# Designing a minibinder against a bacterial nitroreductase

The target is a bacterial nitroreductase.

Target sequence: MDVREALYTTRTMRRVKPDPIPLSVQERIMDAAVRAPNGGNLQKWRFVLVDSPEVKAVLGPLYRDAVARGLQGYYGDAAAIATSTPETEEGVLARRMVRSANWLADNFEQVPLFLFALIPATKSVGSVFPAVWSAMLAARAEGVGSALTTMLGVGHGLETLAALGVPFEENWINACCVSFGYPTGRWAVARREPPQSVTYRNRWLAPSGFLGAGPLWPDGAASASEPDPASEPDPTSAS

Starting binder: SEAEELIEKLKNASEGEKEEVRHELVRYLKKLSISERQAVLDELSKSVRGAFPSPFELRKFFYDVSKELI

A model of the two together, with the target as the first chain:
């Protein structure tokens, strides 16, 4: 797979099939992940793969509660928009986001594989995310969908570490969790505002000089703004 | 409430007594829903911070609670 295809089409895919991911595919995903840059090449990260029904049965209820709390806080504006302006473009997208988040919560135990990324408390939590993103890109190249969540770190963090058997004395932080599975939807280019809307040159608010109107891949795709069927096969979509 | 009683017990507990209070806390938390447990644990960890010699010992106490809950 061309690197641009992976970068442009790797998007949140919460809705996945329960089919097991072959061990060789998991190995290729993790081999790619550990190639990510890290501070001083010290590899201070650890990864826990979860496919056990027993471990998922412990984590599923915790994840559902964490998502429910997150929809009341972080996603609260989206939930309000979904209810108050349901027929607007913003309202439609907000409803899709809420339903997608709820699908993963309601079907957590049916997801074939989770990756927990751990970092020592003495390191920046952000230092593990290059490896996690590389895992998600490698999964895309294998036809495997993924979704990154921090909800089990924000809520139920200690219960999550305990469920994984992470030794307390070594002072690990659960940085994030990634769900993996073969998606039920189609791959598509992620919809984003153009880079000039979030990129400055030399100083804050100074124009970047970028003038593009749409995605620059595939070549000549500047007006391709179709809905994202791969991430939201349900009538409701969320990132 | 039972949560408020447990907060007071933890604030007044010696190091040896904290283990017994931990067992009481776990028995109480097992009666609650996961959502209610999280709310109680959040309140407790904030309210009893000063009852522990350091953030490490505070976190260790609640990690041991979590191990028994799962």
């Amino acid at each position: 797979m061309d690197v641009r295809e992976a970068l442009y089409t790797t998007r949140t895919m919460r809705r996945v099939k329960p089919d097991p991911i072959p061990l060789s595919v998991q190995e290729r995903i993790m081999d790619a992940a550990v190639r990510a840059p890290n501070g001083g090449n010290l590899q201070k990260w650890r990864f826990v793969l979860v496919d056990s029904p027993e471990v998922k049965a412990v984590l599923g209820p915790l994840y559902r509660d964490a998502v429910a709390r997150g929809l009341q806080g972080y996603y609260g504006d989206a939930a309000a928009i979904a209810t108050s302006t349901p027929e607007t473009e913003e309202g439609v997208l907000a409803r899709r986001m809420v339903r997608s988040a709820n699908w993963l919560a309601d079907n957590f135990e049916q997801v074939p594989l989770f990756l927990f990324a751990l970092i020592p408390a003495t390191k920046s939590v952000g230092s593990v995310f290059p490896a996690v993103w590389s895992a998600m890109l490698a999964a895309r190249a294998e036809g495997v969908g993924s979704a990154l969540t921090t909800m089990l770190g924000v809520g139920h963090g200690l219960e999550t570490l305990a469920a994984l058997g992470v030794p307390f004395e070594e002072n690990w932080i659960n940085a994030c969790c990634v769900s993996f599975g073969y998606p039920t939807g189609r791959w598509a280019v992620a919809r984003r505002e153009p880079p000039q809307s979030v990129t400055y040159r030399n100083r804050w608010l100074a124009p970047s000089g970028f003038l593009g109107a749409g995605p620059l891949w595939p070549d000549g795709a500047a007006s391709a703004s179709e809905p994202d069927p791969a991430s939201e096969p349900d009538p409701t979509s969320a990132s | 409430s039972e949560a408020e009683e447990l907060i007071e017990k933890l604030k007044n507990a010696s190091e040896g007594e904290k283990e017994e209070v931990r067992h009481e806390l776990v028995r109480y938390l097992k009666k609650l829903s996961i959502s209610e447990r999280q709310a109680v644990l959040d309140e407790l960890s904030k309210s009893v911070r000063g009852a522990f010699p350091s953030p490490f010992e505070l976190r260790k106490f609640f990690y041991d609670v979590s191990k028994e809950l799962i």

All structures and binding effects described here are computational predictions, with no laboratory measurements behind them.

## Helix 4 and the surface around the target's Leu158 and Phe168

The first design, F62V, performs about the same in silico as the starting binder. Phe62, on the binder's fourth helix, only grazes the target's Leu158, while the smaller valine packs against it. The closer contact brings no clear gain, so the starting binder remains the incumbent, the design to beat.

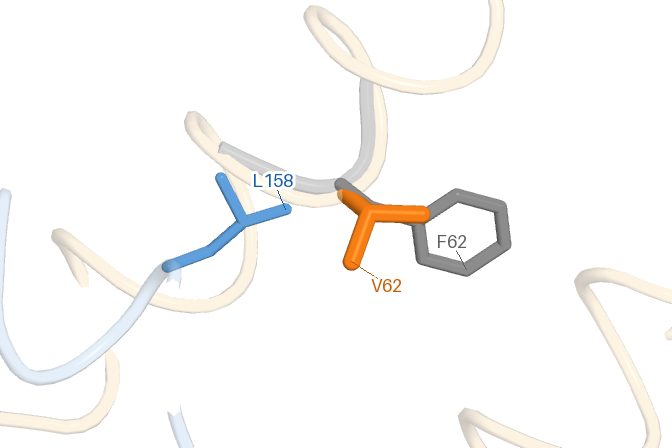
F62V beside the target's Leu158, with the old side chain in gray, the new one in orange and the target in blue. Here and below, any dashes link polar atoms that lie close in one sampled model; the discussion ignores those that don't recur across predictions.

R59M underperforms in silico and is dropped. The binder's Arg59 lies against the target's Leu158 and Phe168 and hydrogen-bonds to the backbone of Trp172. Methionine keeps the packing but cannot donate that bond, and the binder's Ile70 also loses touch with the target's Glu159. The arginine's polar tip seems to contribute something that a greasy chain of similar reach cannot.

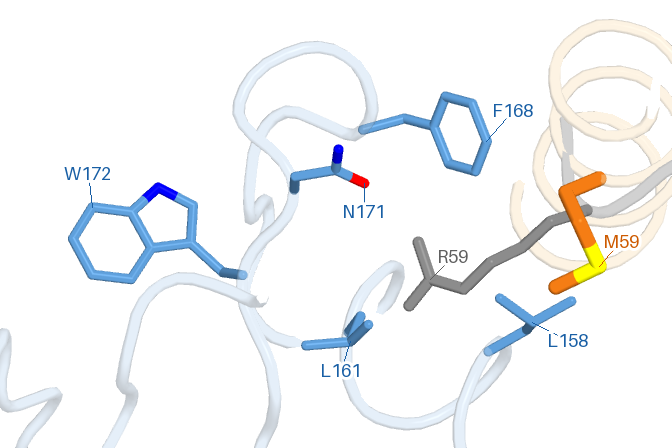
R59M with the target's Leu158, Leu161, Phe168, Asn171 and Trp172.

With F56R, the design outperforms the incumbent in silico and takes its place. Both side chains at this helix 4 position pack on the target's Phe168, so the contacts do not explain the gain. Arginine can lay its flat, charged end against an aromatic ring while staying comfortable in water, which may suit this spot.

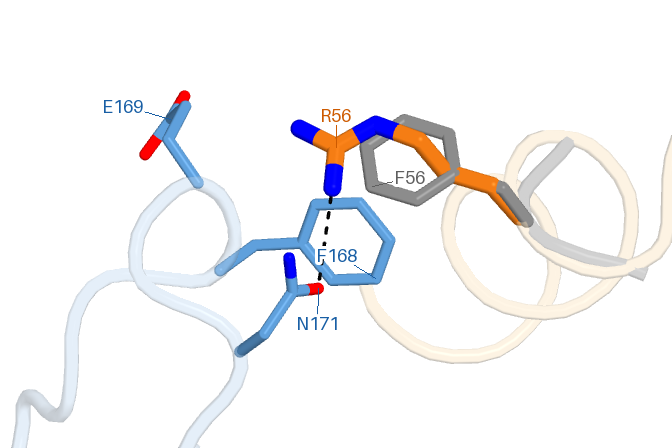
F56R with the target's Phe168, Glu169 and Asn171.

R59F, made on the new incumbent, underperforms by a wide margin in silico. Phenylalanine still touches the target's Phe168, but gives up both the Leu158 packing and the bond to the Trp172 backbone. A new salt bridge between the binder's Lys60 and the target's Glu169 does not make up the difference. A rigid ring probably cannot follow the path of the flexible arginine, which stays.

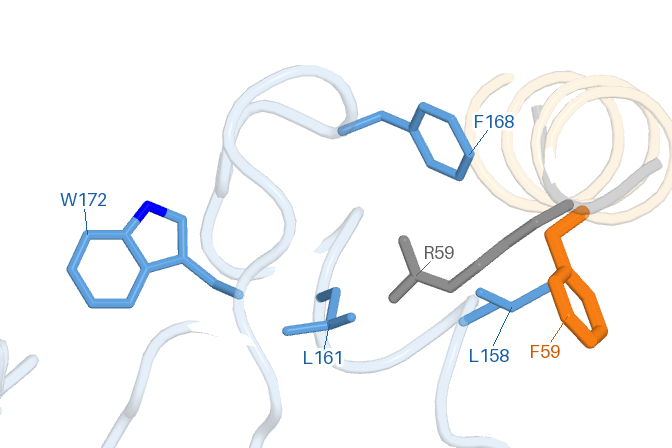
R59F with the target's Leu158, Leu161, Phe168 and Trp172.

Y63L falls far short of the incumbent in silico and is discarded. In the incumbent, the binder's Tyr63 sits against the target's Leu161, Ala162 and Phe168 and hydrogen-bonds to the backbone of Val166. The leucine design yields no reliable docked structure, so its contacts cannot be read. Leucine lacks both the broad ring and the hydroxyl, and either loss could matter.

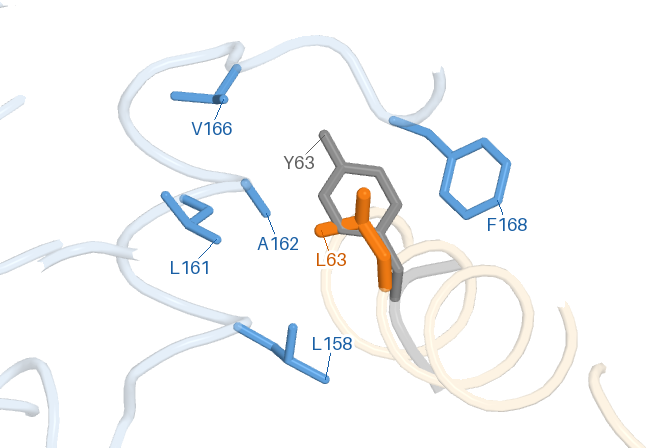
Y63L with the target's Leu158, Leu161, Ala162, Val166 and Phe168.

## Helix 3 near the target's Arg69

A39Y comes out level with the incumbent in silico. Ala39, on the binder's third helix, hardly reaches the target's Arg69, and the much larger tyrosine gets no better purchase. The position appears too peripheral for the extra bulk to count, and alanine is retained.

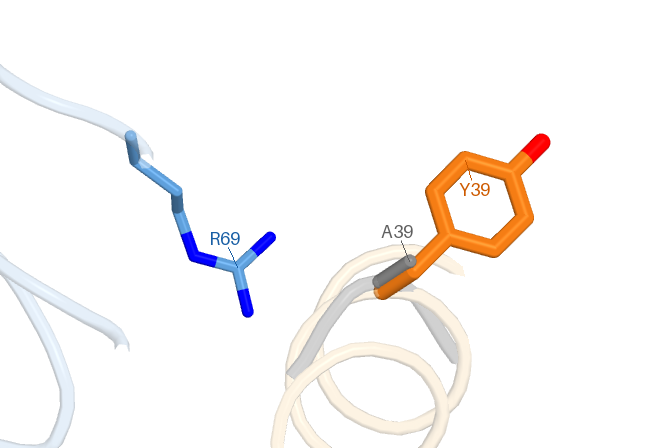
A39Y beside the target's Arg69.

## The binder's C-terminus and helix 4

The next design, I70L, underperforms in silico. Ile70, the binder's last residue, lies just past helix 4 and packs on the target's Val58, Glu159, Ala162 and Ala163. Leucine holds on to only the alanines. Elsewhere, the binder's Tyr63 gains contact with the target's Leu158, but Ser66 loses it, and Arg59 no longer bonds to the target's Trp172. Moving the side chain's branch point outward may shift how the whole helix sits, so isoleucine stays.

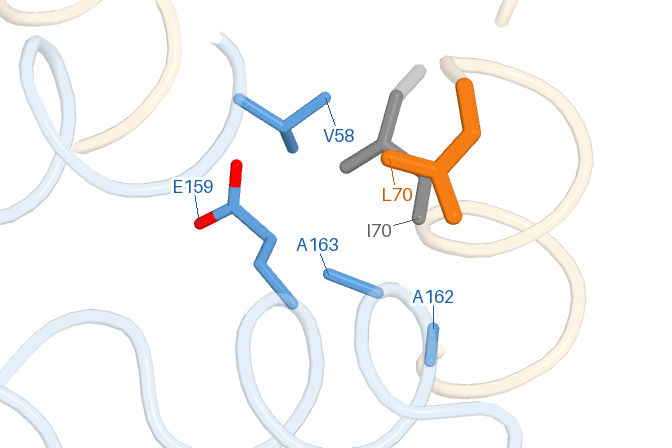
I70L with the target's Val58, Glu159, Ala162 and Ala163.

K60A also underperforms in silico and is set aside. The binder's Lys60 packs on the target's Phe168, and alanine still does, so no lost contact accounts for the result. Lysine's longer chain may cover more of the ring, or its charge may suit the nearby acidic Glu169 of the target.

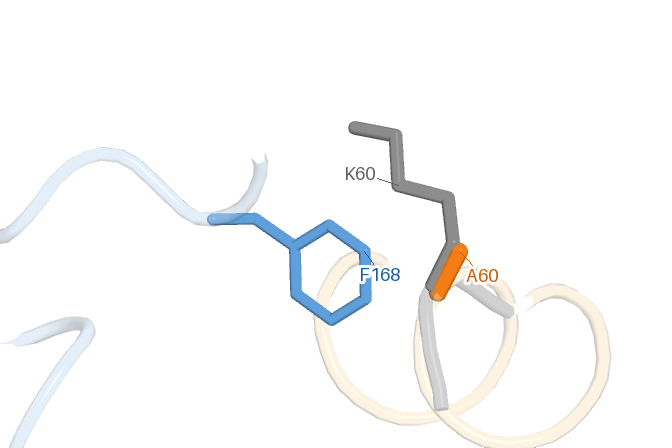
K60A beside the target's Phe168.

S66A outperforms the incumbent in silico and is carried forward alongside F56R. Serine and alanine at this helix 4 position both pack on the target's Leu158 and Glu159, and the serine makes no hydrogen bond to the target. Removing an unpartnered hydroxyl next to a leucine plausibly lowers the cost of shedding water. Alanine also favors helices more than serine does, and either effect could contribute.

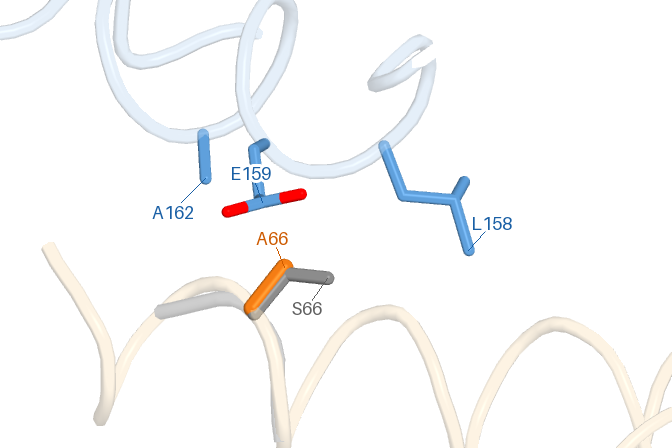
S66A with the target's Leu158, Glu159 and Ala162.

## Helix 3 near the target's Gly155 and His156

Q38K outperforms in silico too, giving an incumbent with F56R+S66A+Q38K. The binder's Gln38 packs on the target's Arg69 and His156 and hydrogen-bonds to the histidine. Lysine keeps that packing, extends it to Gly155 and bonds to the glycine's backbone instead. The binder's Ser35 meanwhile loses its hydrogen bond to the target's Asp65. The trade appears worthwhile, perhaps because lysine's long reach and charged amine suit a backbone carbonyl.

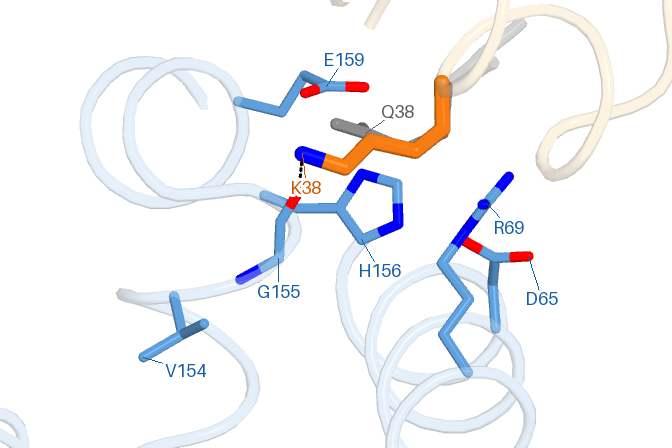
Q38K with the target's Asp65, Arg69, Val154, Gly155, His156 and Glu159.

## Helix 4 and the C-terminus along the target's Leu158 to Trp172 stretch

Y63V underperforms heavily in silico and is not kept. The binder's Tyr63 now contacts the target's Leu158, Leu161, Ala162 and Phe168 and bonds to the Val166 backbone, whereas valine reaches only Phe168. The binder's Arg59 also leaves the target's Leu158, gaining packing and a hydrogen bond at Asn171. Together with Y63L, this suggests that a smaller aliphatic residue cannot do the tyrosine's job, although neither design separates the value of the ring from that of the hydroxyl.

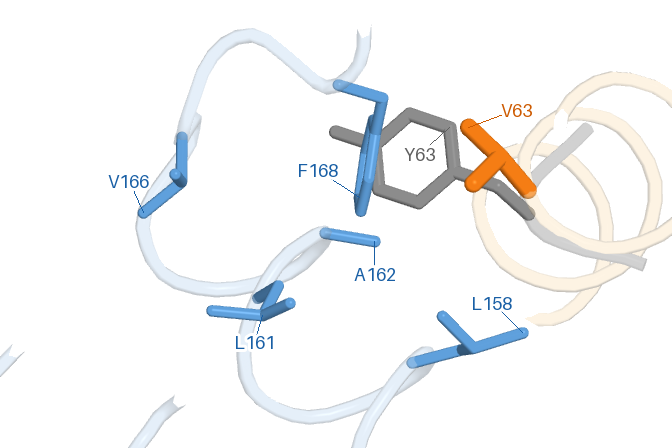
Y63V with the target's Leu158, Leu161, Ala162, Val166 and Phe168.

For I70V, the in silico result is essentially a tie, and the incumbent keeps Ile70. Valine preserves the packing on the target's Val58, Glu159, Ala162 and Ala163. Like isoleucine, and unlike leucine, it branches at the beta carbon, right next to the backbone. Shape therefore seems to matter more here than one extra carbon.

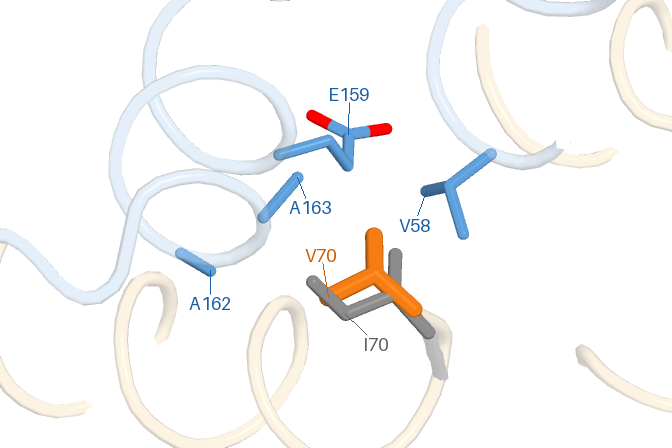
I70V with the target's Val58, Glu159, Ala162 and Ala163.

K67L underperforms the incumbent in silico, so lysine remains. On helix 4, Lys67 only brushes the target's Ala162. Leucine packs against it properly, but the binder's Ile70 loses its contact with the target's Glu159. The new packing may disturb the terminal residue, or leucine may simply be a poor choice at an edge where lysine can stay hydrated.

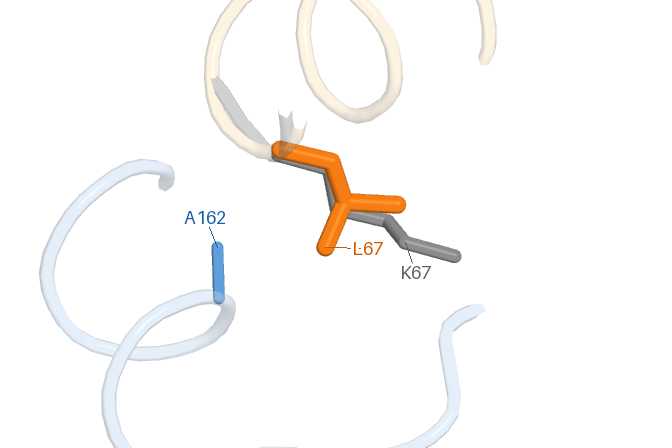
K67L beside the target's Ala162.

When R59F is tried on the current incumbent, it again underperforms badly in silico. As before, the ring packs on the target's Phe168 and loses both Leu158 and the Trp172 backbone bond. This time the binder's Arg56 picks up a hydrogen bond to the target's Asn171, which does not rescue the design. Arg59 stays, and the repeat suggests that the penalty is no quirk of the earlier background.

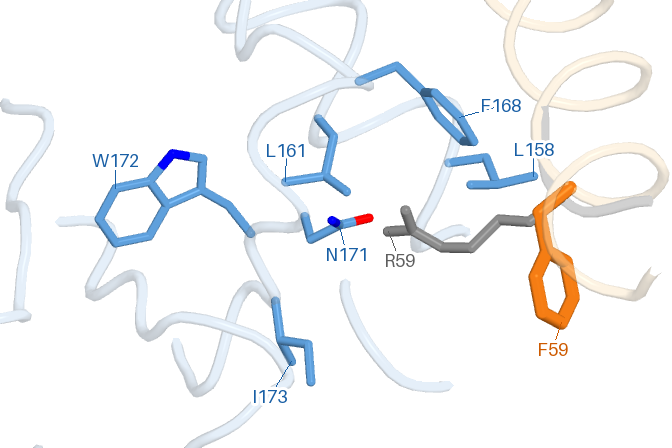
R59F with the target's Leu158, Leu161, Phe168, Asn171, Trp172 and Ile173.

## Helix 3 against the target's Pro61 to Asp65

I34P shows a large drop in silico and is rejected. Ile34, at the start of the binder's third helix, packs on the target's Pro61, Leu62 and Asp65. Proline merely skims Pro61, Asp65 and His156, though the binder's Ser35 regains its bond to Asp65. Proline is often tolerated at the beginning of a helix, so the lost hydrophobic packing is the likelier cause, though an effect on the backbone cannot be excluded.

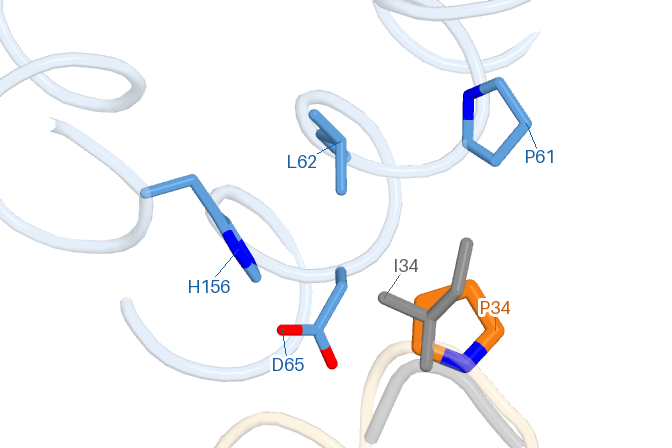
I34P with the target's Pro61, Leu62, Asp65 and His156.

## Helix 4 near the target's Trp172

R59W underperforms in silico, leaving the incumbent unchanged. Tryptophan keeps the packing on the target's Leu158 and Phe168, but its ring NH does not reproduce arginine's bond to the Trp172 backbone. The replacements tried here form a consistent pattern. Methionine and tryptophan lose the bond and do worse, while phenylalanine also loses Leu158 and does far worse. Both the bond and the packing probably contribute.

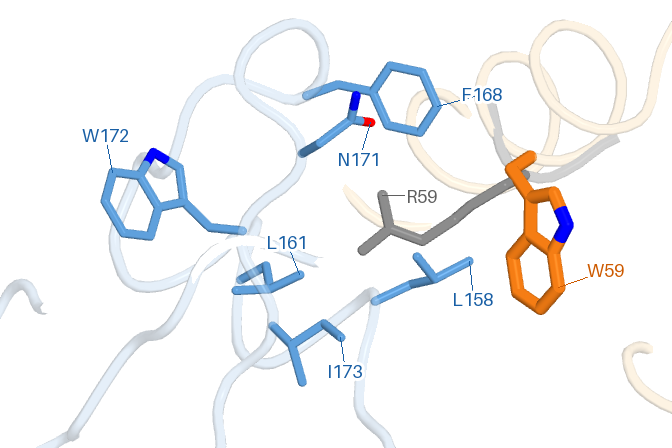
R59W with the target's Leu158, Leu161, Phe168, Asn171, Trp172 and Ile173.

## The interface as a whole

The best design is F56R+S66A+Q38K. It far outperforms the starting binder in silico, and its interface is predicted with confidence.

Final binder: SEAEELIEKLKNASEGEKEEVRHELVRYLKKLSISERKAVLDELSKSVRGAFPSPRELRKFFYDVAKELI

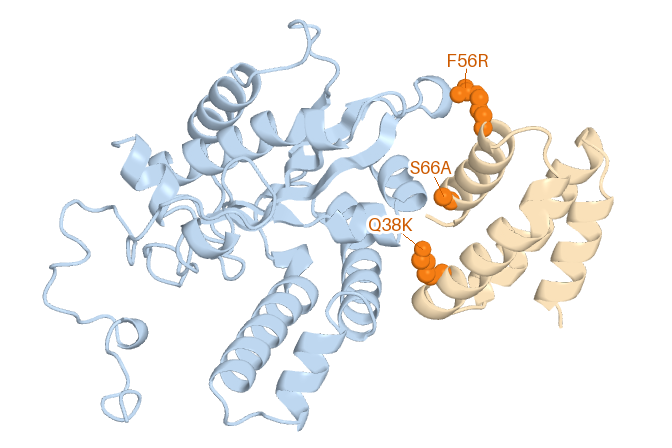
The final complex, with the target in pale blue, the binder in pale orange and the side chains changed by F56R+S66A+Q38K as orange spheres.

The predictions favor a binder that covers the target's hydrophobic Leu158, Leu161, Ala162 and Phe168 while also bonding to nearby backbone. On helix 4, that means tyrosine at 63, reaching the target's Val166, and arginine at 59, reaching its Trp172. Long, positively charged side chains at binder positions 56 and 60 are preferred against the target's Phe168, and alanine is preferred over serine at 66. Position 70 suits a beta-branched hydrophobic residue, either isoleucine or valine.

On helix 3, the predictions favor isoleucine at 34 against the target's Pro61 and Leu62, and lysine at 38 reaching the backbone of its Gly155. The binder's Ser35 bonds to the target's Arg69, but its importance is untested. Binder positions 39 and 62 tolerate the changes tried without gaining from them.

The changes to avoid, by the same predictions, are smaller aliphatic residues at 63, hydrophobic replacements at 59, proline at 34, alanine at 60, and leucine at 67 or 70. Making the binder greasier is no general recipe here, and hydrophobic packing appears most useful when it preserves the polar bonds to the target's backbone.